# Side-Chain Replacements in a Minibinder for a Clostridium DUF2977 Protein

The target was a DUF2977 domain-containing protein from Clostridium.

Target sequence: MEEFKYKIYIKTDKNNCIIGVESDLTLEDTSGYIQIDEGIGDKYSHAQGNYFPRDKPLRDSQGRCNYKYVNNEVVELTDEEKESLFPIPVQQPTEQQILNAKLLQDNANMQLELEEQKKLNAQILLQIAGGSTNA

Starting binder: SENERRIELFSRLKSEIAKKYREARKNGGDPEVLNEALEILKELKYALKTGGVDKLDPEEPIKIAKALDQ

Predicted complex (target, then binder):
Amino acid sequence: MEEFKYKIYIKTDKNNCIIGVESDLTLEDTSGYIQIDEGIGDKYSHAQGNYFPRDKPLRDSQGRCNYKYVNNEVVELTDEEKESLFPIPVQQPTEQQILNAKLLQDNANMQLELEEQKKLNAQILLQIAGGSTNA
Amino acid sequence: SENERRIELFSRLKSEIAKKYREARKNGGDPEVLNEALEILKELKYALKTGGVDKLDPEEPIKIAKALDQ
């Protein structure tokens, strides 16, 4: 099979971190991408897994970006930059957990309302009993 | 002609496989299927550029396209 040059495109976020890599073998619409390289071989045709070194892929084991694109160069992020741009998040409740908490709160509020209604009913009964003996 | 029809077929298969590849990669598709899709895309690119579509069998590209949907 004859070797073809493949163009390499990256996608960056608002902080210039590289969040995706594609080749022109798979990418038809290049809107929002930056061409950074071209070449022959599986490094380029299989760029999504091969363009960056196996020991330094696009993302580390915590899912943080390893690279940024500045001044027409691919540059590794420092540990300080990674901590600043991708702080370890406080665990966020899932949408289901938020809904469950709301349902528990609503149920507790309804129980309080029911209890208040029972108290009101008892007060009315006492008034009726008192009014019946005095009126 | 038959050759023109085959060029259109494999051009459509190539484009469709490329689209399905990008979707499957976003959704965490099977790495083996993703790699096979890239190899098929290379073969289709070569055949379409050189005009060598008369010897291609569409069965394997179609199988890969279906596998990418899973």

Every structure and binding outcome here is a prediction, with no measured affinity behind it.

## Along the binder's first two helices

We began with Ala18→Ser + Arg22→Lys + Glu39→Tyr, after which predicted affinity for the target fell sharply. In the starting design, our first template, Ala18 rested against target Thr26, Arg22 hydrogen-bonded to that threonine's backbone, and Glu39 sat near the like-charged target Asp42. The variant could not be placed reliably, so we could not tell which replacement did the harm.

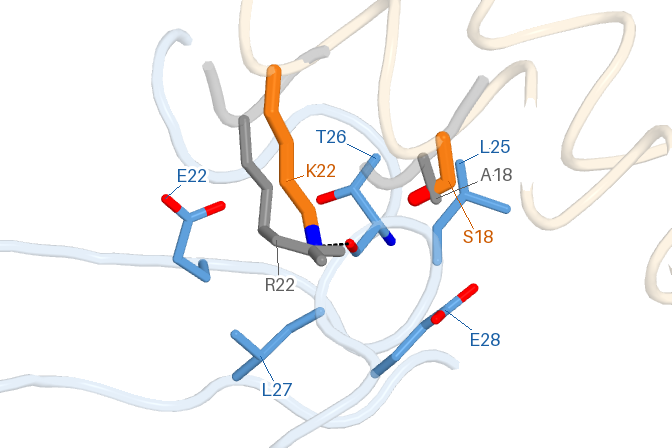
Arg22→Lys and Ala18→Ser near target Leu25, Thr26 and Leu27, with old side chains gray, new ones orange and target residues blue. Here and below, any dashes link polar atoms that lie close in one sampled model; the discussion ignores those that don't recur across predictions.

Round two concerned Ala18→Ser + Lys45→Arg, and predicted binding improved. Ser18 kept the contact with target Thr26. On helix 2, Lys45 had simply leaned on target Phe4 and Leu25. Arginine lay against target Tyr6 and Leu25, hydrogen-bonded to the backbone of Phe4 and Lys5, and formed a salt bridge with Asp24. Its broad guanidinium group can serve several partners at once, which plausibly helped, although the replacements came together. This became the template.

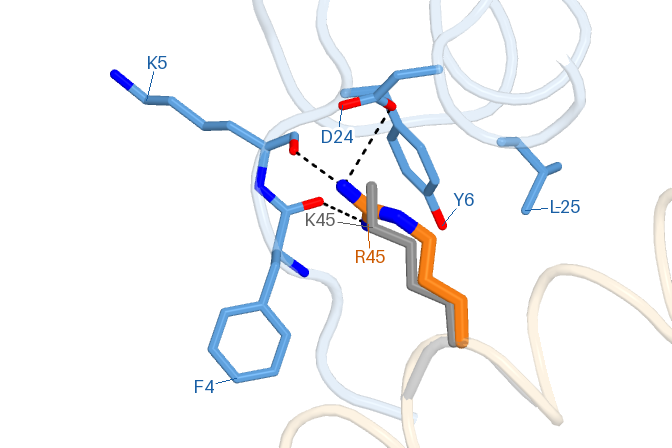
Lys45→Arg among target Phe4, Lys5, Tyr6, Asp24 and Leu25, with the old binder laid onto the new pose.

The Arg25→Gln + Glu39→Asp + Leu41→Phe variant was predicted to underperform the template badly. No trustworthy pose emerged. Glutamine could not reproduce Arg25's salt bridge to target Glu22, aspartate kept the negative charge that had sat near target Asp42, and phenylalanine may have been too bulky where Leu41 met target Leu25.

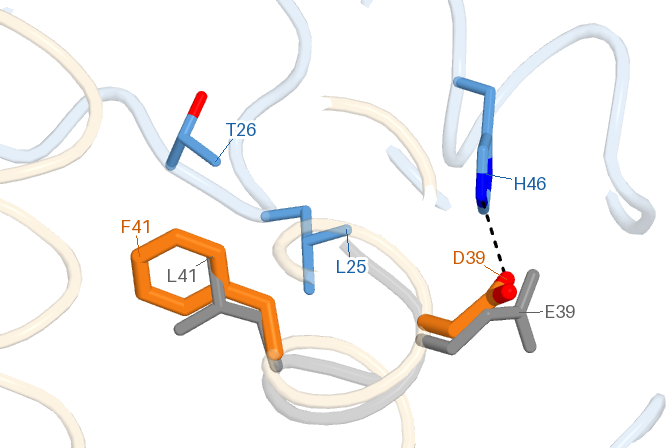
Leu41→Phe and Glu39→Asp beside target Leu25, Thr26 and His46.

According to the structural model, Arg25→Thr + Thr50→Ile decreased binding. Threonine at 25 still touched target Gln48 but gave up the salt bridge to Glu22, while isoleucine at 50 met target Phe4 just as threonine had. The lost charge pair was the most visible cost, and we kept the template.

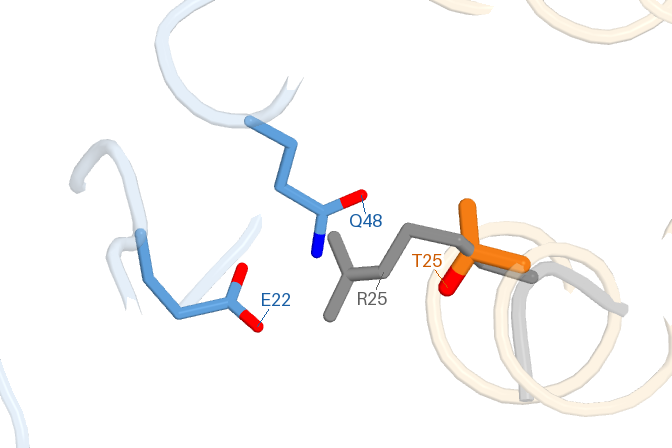
Arg25→Thr with target Glu22 and Gln48.

Had Lys14→Tyr + Lys42→Asn gone ahead, the template would have been much the better predicted binder. Lys14 had hydrogen-bonded to the backbone of target Leu25. Lys42 had lain along target Leu25, Ser45 and His46 and paired with Asp42. The variant had no dependable placement, and removing two positive charges facing an acidic surface was a plausible reason.

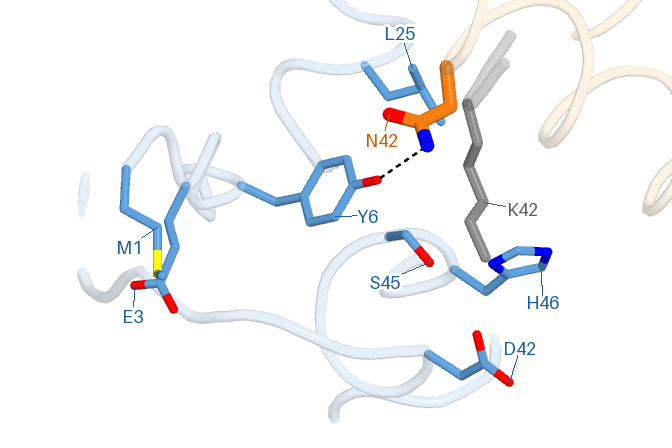
Lys42→Asn near target Leu25, Asp42, Ser45 and His46.

In the Ser15→Ala + Arg25→Tyr variant, predicted recognition of the target improved over the template. Ala15 traded a hydrogen bond to target Glu28 for simple contact, and that glutamate now paired with binder Lys14 and hydrogen-bonded to Ser18. Tyr25 lost the bridge to target Glu22, but lay against Gln48 and hydrogen-bonded to its backbone. So position 25 did not need a charge; perhaps a large ring with a hydroxyl offered what the small threonine could not. We carried both replacements forward.

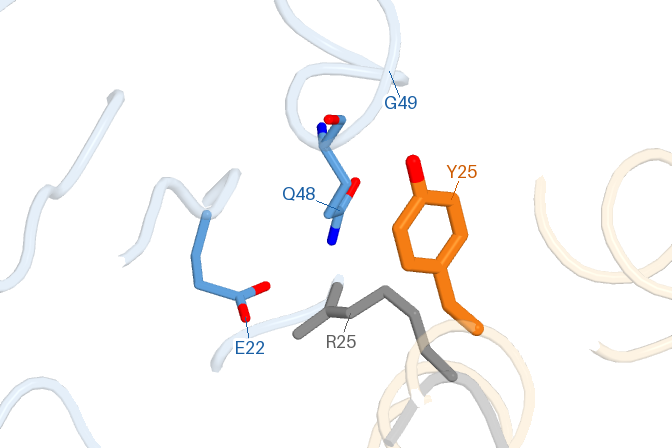
Arg25→Tyr with target Glu22, Gln48 and Gly49.

## The rim of helix 2

Predicted affinity after Asn35→Asp + Glu43→Arg was essentially unchanged. Asn35 had only grazed target His46, and Glu43 target Met1, and neither new side chain found a lasting partner. Charge apparently mattered little this far out, and the template stayed.

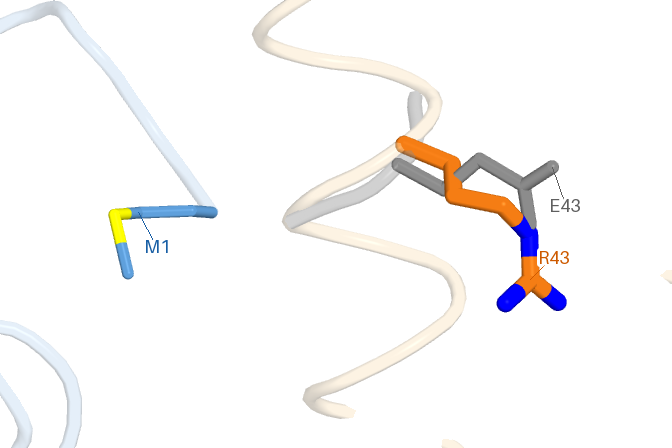
Glu43→Arg near target Met1.

## Around target residues 22 to 28

Next came Lys14→Arg + Tyr21→His + Arg22→His, and computed binding worsened greatly. Arg14 kept the salt bridge to target Glu28 but lost the hydrogen bond to Leu25's backbone. His21 still touched target Thr26. Arg22 had stretched across target Glu22, Thr26 and Leu27 and bonded to Thr26's backbone, whereas the shorter histidine only hydrogen-bonded to Glu22. Helix 1 had seemingly loosened its hold on this loop.

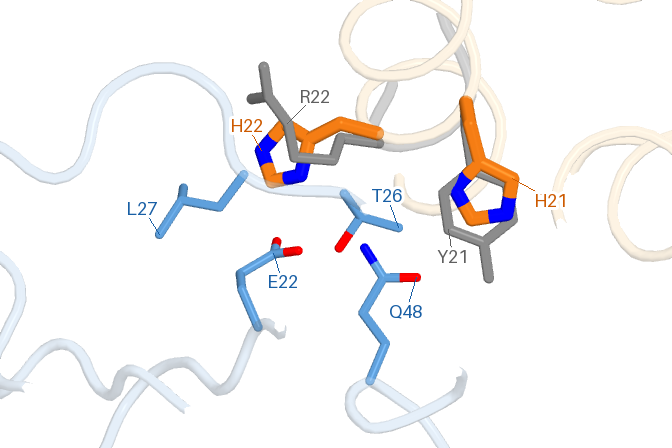
Arg22→His and Tyr21→His with target Glu22, Thr26, Leu27 and Gln48.

The Tyr25→Glu + Arg45→Lys + Pro58→Ile variant's predicted binding fell far below the template's. Glu25 touched target Gln48 without the backbone hydrogen bond. Lys45 rested on target Phe4 and Tyr6 but lost both the backbone bonds and the Asp24 bridge, so positive charge alone did not reproduce arginine's network. Position 58, on helix 3, stayed clear of the target.

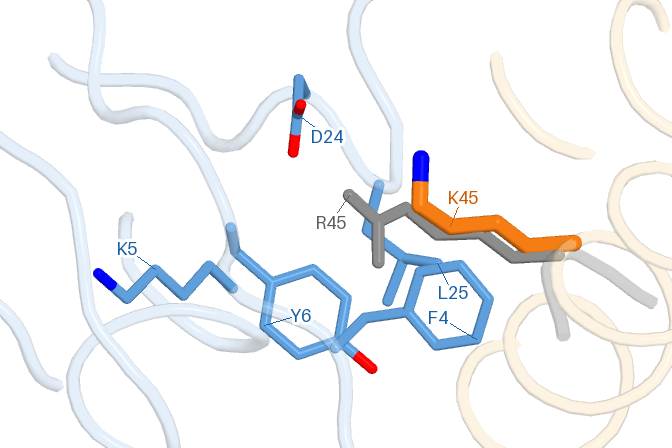
Arg45→Lys among target Phe4, Lys5, Tyr6, Asp24 and Leu25.

In the structural model, Leu41→Phe + Arg45→Glu decreased binding severely. The variant found no convincing pose. Glutamate could not donate arginine's hydrogen bonds and would probably repel target Asp24. Phenylalanine at 41, beside target Leu25, had now appeared in two large losses, though never alone.

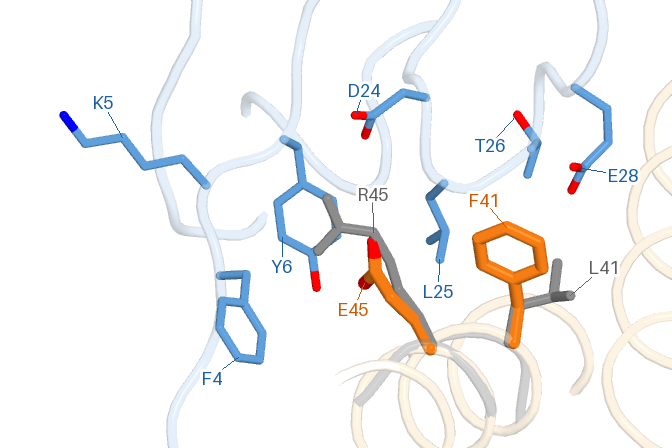
Arg45→Glu and Leu41→Phe near target Phe4, Asp24 and Leu25, with the variant laid onto the earlier design's pose.

## Target His46 and the patches on either side

With Tyr21→Phe + Val33→Ile + Asn35→Asp, the template was predicted to be outperformed. Tyr21 had touched target Thr26; phenylalanine reached both Thr26 and His46, and binder Tyr25 now met His46 too. Shedding the hydroxyl may have let the rings settle around the histidine. Ile33 and Asp35 made no lasting target contact, although indirect effects were possible. All three entered the template.

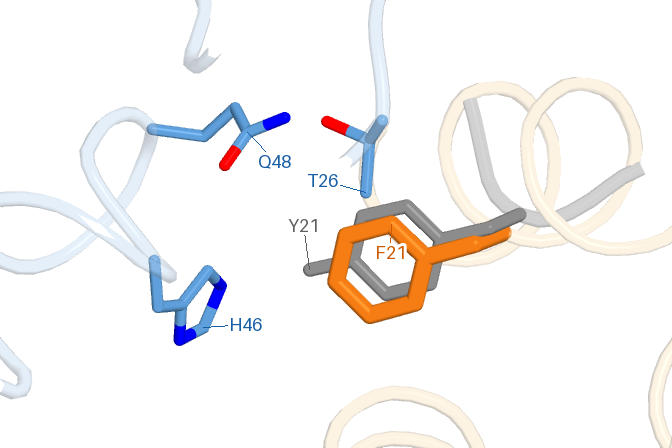
Tyr21→Phe with target Thr26, His46 and Gln48.

In the Ser18→Gly + Tyr46→His variant, modelled recognition was far poorer than in the template. Ser18 had touched target Thr26 and hydrogen-bonded to Glu28 and the Leu25 backbone; glycine, which lacks a side chain and tends to destabilize helices, only skimmed Thr26. Binder Tyr46 had covered target Met1, Glu2 and Phe4, while histidine merely brushed the last two. Binder Phe21 and Tyr25 also left target His46.

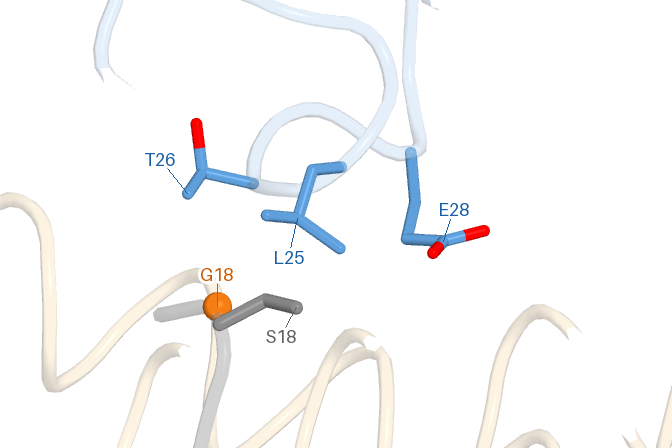
Ser18→Gly with target Leu25, Thr26 and Glu28.

Expected affinity after Phe21→Thr + Leu38→Glu + Tyr46→Phe was greatly reduced. Thr21 kept target Thr26 but lost His46, as did binder Tyr25. Glu38 gained a hydrogen bond to that histidine and contact with target Leu25, but put a charge where leucine had been, possibly at a cost in lost hydration. Phe46 kept tyrosine's partners, which made the other replacements likelier causes.

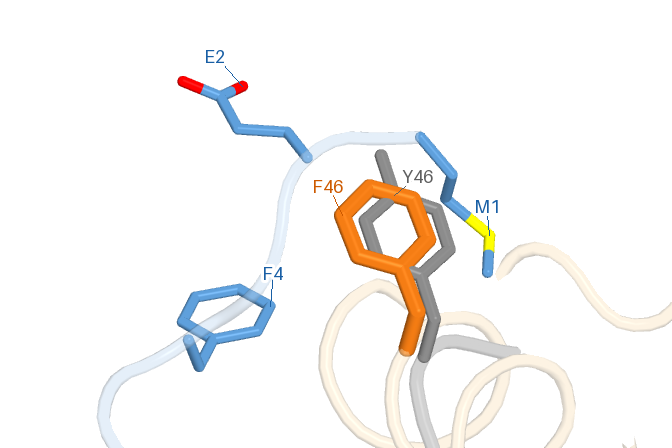
Tyr46→Phe against target Met1, Glu2 and Phe4.

We then tried Lys14→Arg + Leu38→Ile, and predicted binding worsened steeply. Arg14 held the bridge to target Glu28, while its backbone hydrogen bond moved from Leu25 to Asp24. Ile38 kept leucine's contact with target His46 and added Leu25. These contacts did not explain so large a loss.

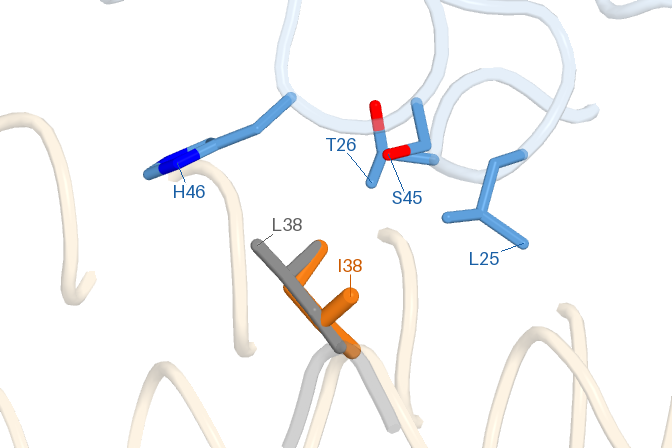
Leu38→Ile near target Leu25, Thr26, Ser45 and His46.

The Tyr25→His + Lys42→Arg + Glu43→Arg variant was predicted to underperform the template. His25 hydrogen-bonded to target His46 but gave up tyrosine's contact with Gln48 and its bond, by now, to the Gly49 backbone. Arg42 kept the bridge to target Asp42, exchanging contact with Leu25 for a hydrogen bond to Ser45. Position 43 remained unengaged, and binder Phe21 lost target His46. The new polar bonds apparently did not repay the lost packing.

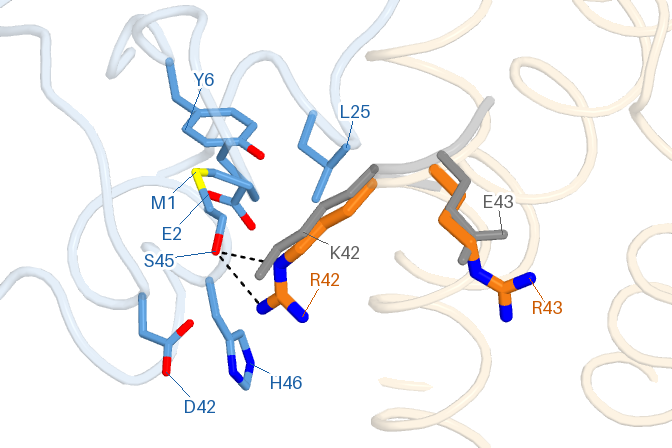
Lys42→Arg and Glu43→Arg near target Met1, Leu25, Asp42 and Ser45.

## Target Phe4 and the helix 1 contacts

According to the model, Phe21→Tyr + Lys49→Glu decreased binding markedly. With the hydroxyl restored, position 21 kept target Thr26 but lost His46, as did binder Tyr25, mirroring round eleven. Glu49 touched target Phe4 as lysine had, yet binder Arg45 lost its bond to that residue's backbone. A new negative charge one helical turn away may have distracted the arginine.

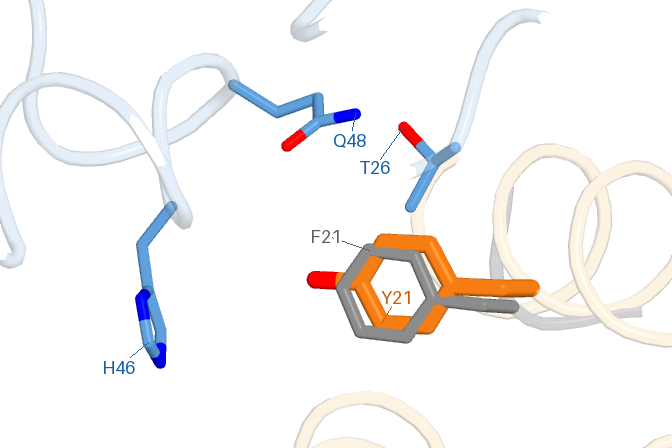
Phe21→Tyr with target Thr26, His46 and Gln48.

Had we adopted Tyr25→Gln + Arg45→Ile + Lys49→Tyr, the template would have been by far the stronger predicted binder. The variant's position was too uncertain to read contacts from. Isoleucine could supply none of Arg45's polar bonds, glutamine removed the ring against target His46 and Gln48, and tyrosine changed a contact with target Phe4.

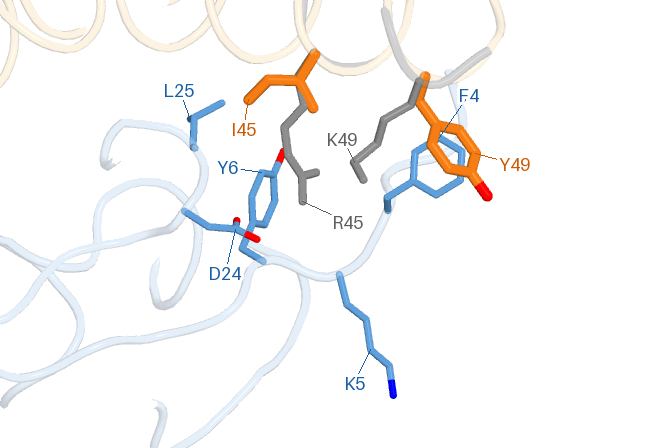
Arg45→Ile and Lys49→Tyr near target Phe4, Tyr6 and Asp24, with the variant laid onto the earlier design's pose.

In the Ser18→Asn + Phe21→Tyr + Lys49→Glu variant, predicted recognition was much poorer than in the template. Asn18 kept the bond to target Glu28, but shifted its backbone bond from Leu25 to Thr26. Tyr21 exchanged target His46 for Gln48, and Glu49 stayed against Phe4. Binder Lys14 and Ala15 lost their holds on the loop, perhaps displaced by the larger asparagine. Since the other two replacements had already fared badly together, we could say only that asparagine did not rescue them.

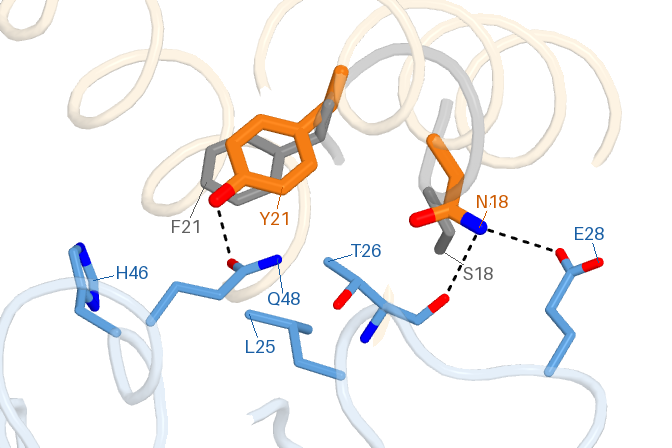
Ser18→Asn and Phe21→Tyr with target Leu25, Thr26, Glu28, His46 and Gln48.

Computed affinity after Lys14→Glu + Arg22→Ala dropped sharply. No reliable complex was obtained. Glutamate at 14 would presumably repel target Glu28, lysine's former partner, and alanine was too short for Arg22's span across target Glu22, Thr26 and Leu27.

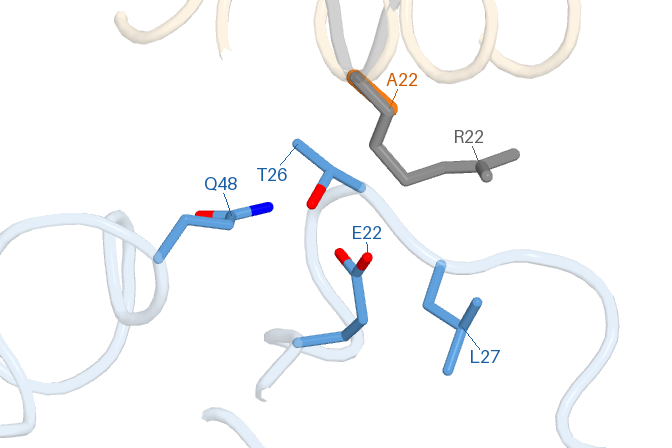
Arg22→Ala near target Glu22, Thr26 and Leu27, with the variant laid onto the earlier design's pose.

## What this target wants from a binder

The best design was the template from round eleven, carrying Ser15→Ala + Ala18→Ser + Tyr21→Phe + Arg25→Tyr + Val33→Ile + Asn35→Asp + Lys45→Arg. It was predicted to bind far better than the start, with a confidently modelled interface.

Final binder: SENERRIELFSRLKAEISKKFREAYKNGGDPEILDEALEILKELRYALKTGGVDKLDPEEPIKIAKALDQ

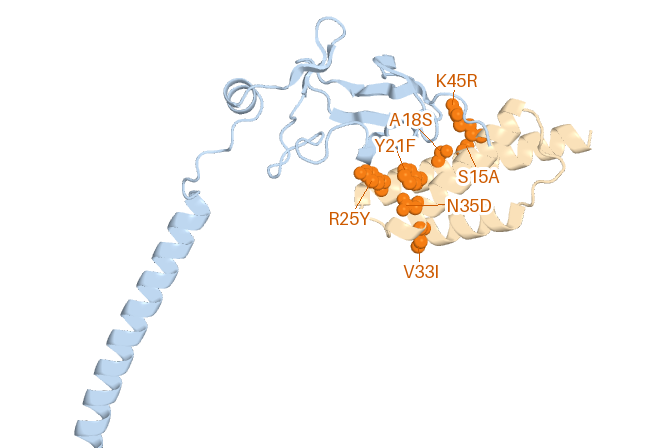
The whole final complex, with the target pale blue, the binder pale orange and side chains that differ from the start as orange spheres.

On helix 1, the predictions favored gripping the target's Leu25 to Glu28 loop, backbone included, with lysine at 14, a small alanine at 15, serine's compact hydroxyl at 18 and a long arginine at 22. They favored aromatic rings around target His46: phenylalanine at 21, and tyrosine at 25, which also reached Gln48 and the Gly49 backbone.

On helix 2, they favored arginine at 45, joining target Asp24 to the Phe4 and Lys5 backbone, and lysine at 42 opposite target Asp42. Leucines at 38 and 41 supplied nonpolar contact with target His46 and Leu25, respectively, while Tyr46, Lys49 and Thr50 covered target Phe4. Positions 35 and 43 appeared tolerant.

Because replacements always came in groups, the warnings remained inferences. The predictions argued against acidic side chains at 14, 25, 38, 45 and 49, smaller ones at 18, 21, 22 and 25, and extra bulk at 41. Even conservative swaps, such as arginine at 14, isoleucine at 38 or lysine at 45, accompanied large predicted losses, so the models seemed to favor particular shapes as well as the matching charge.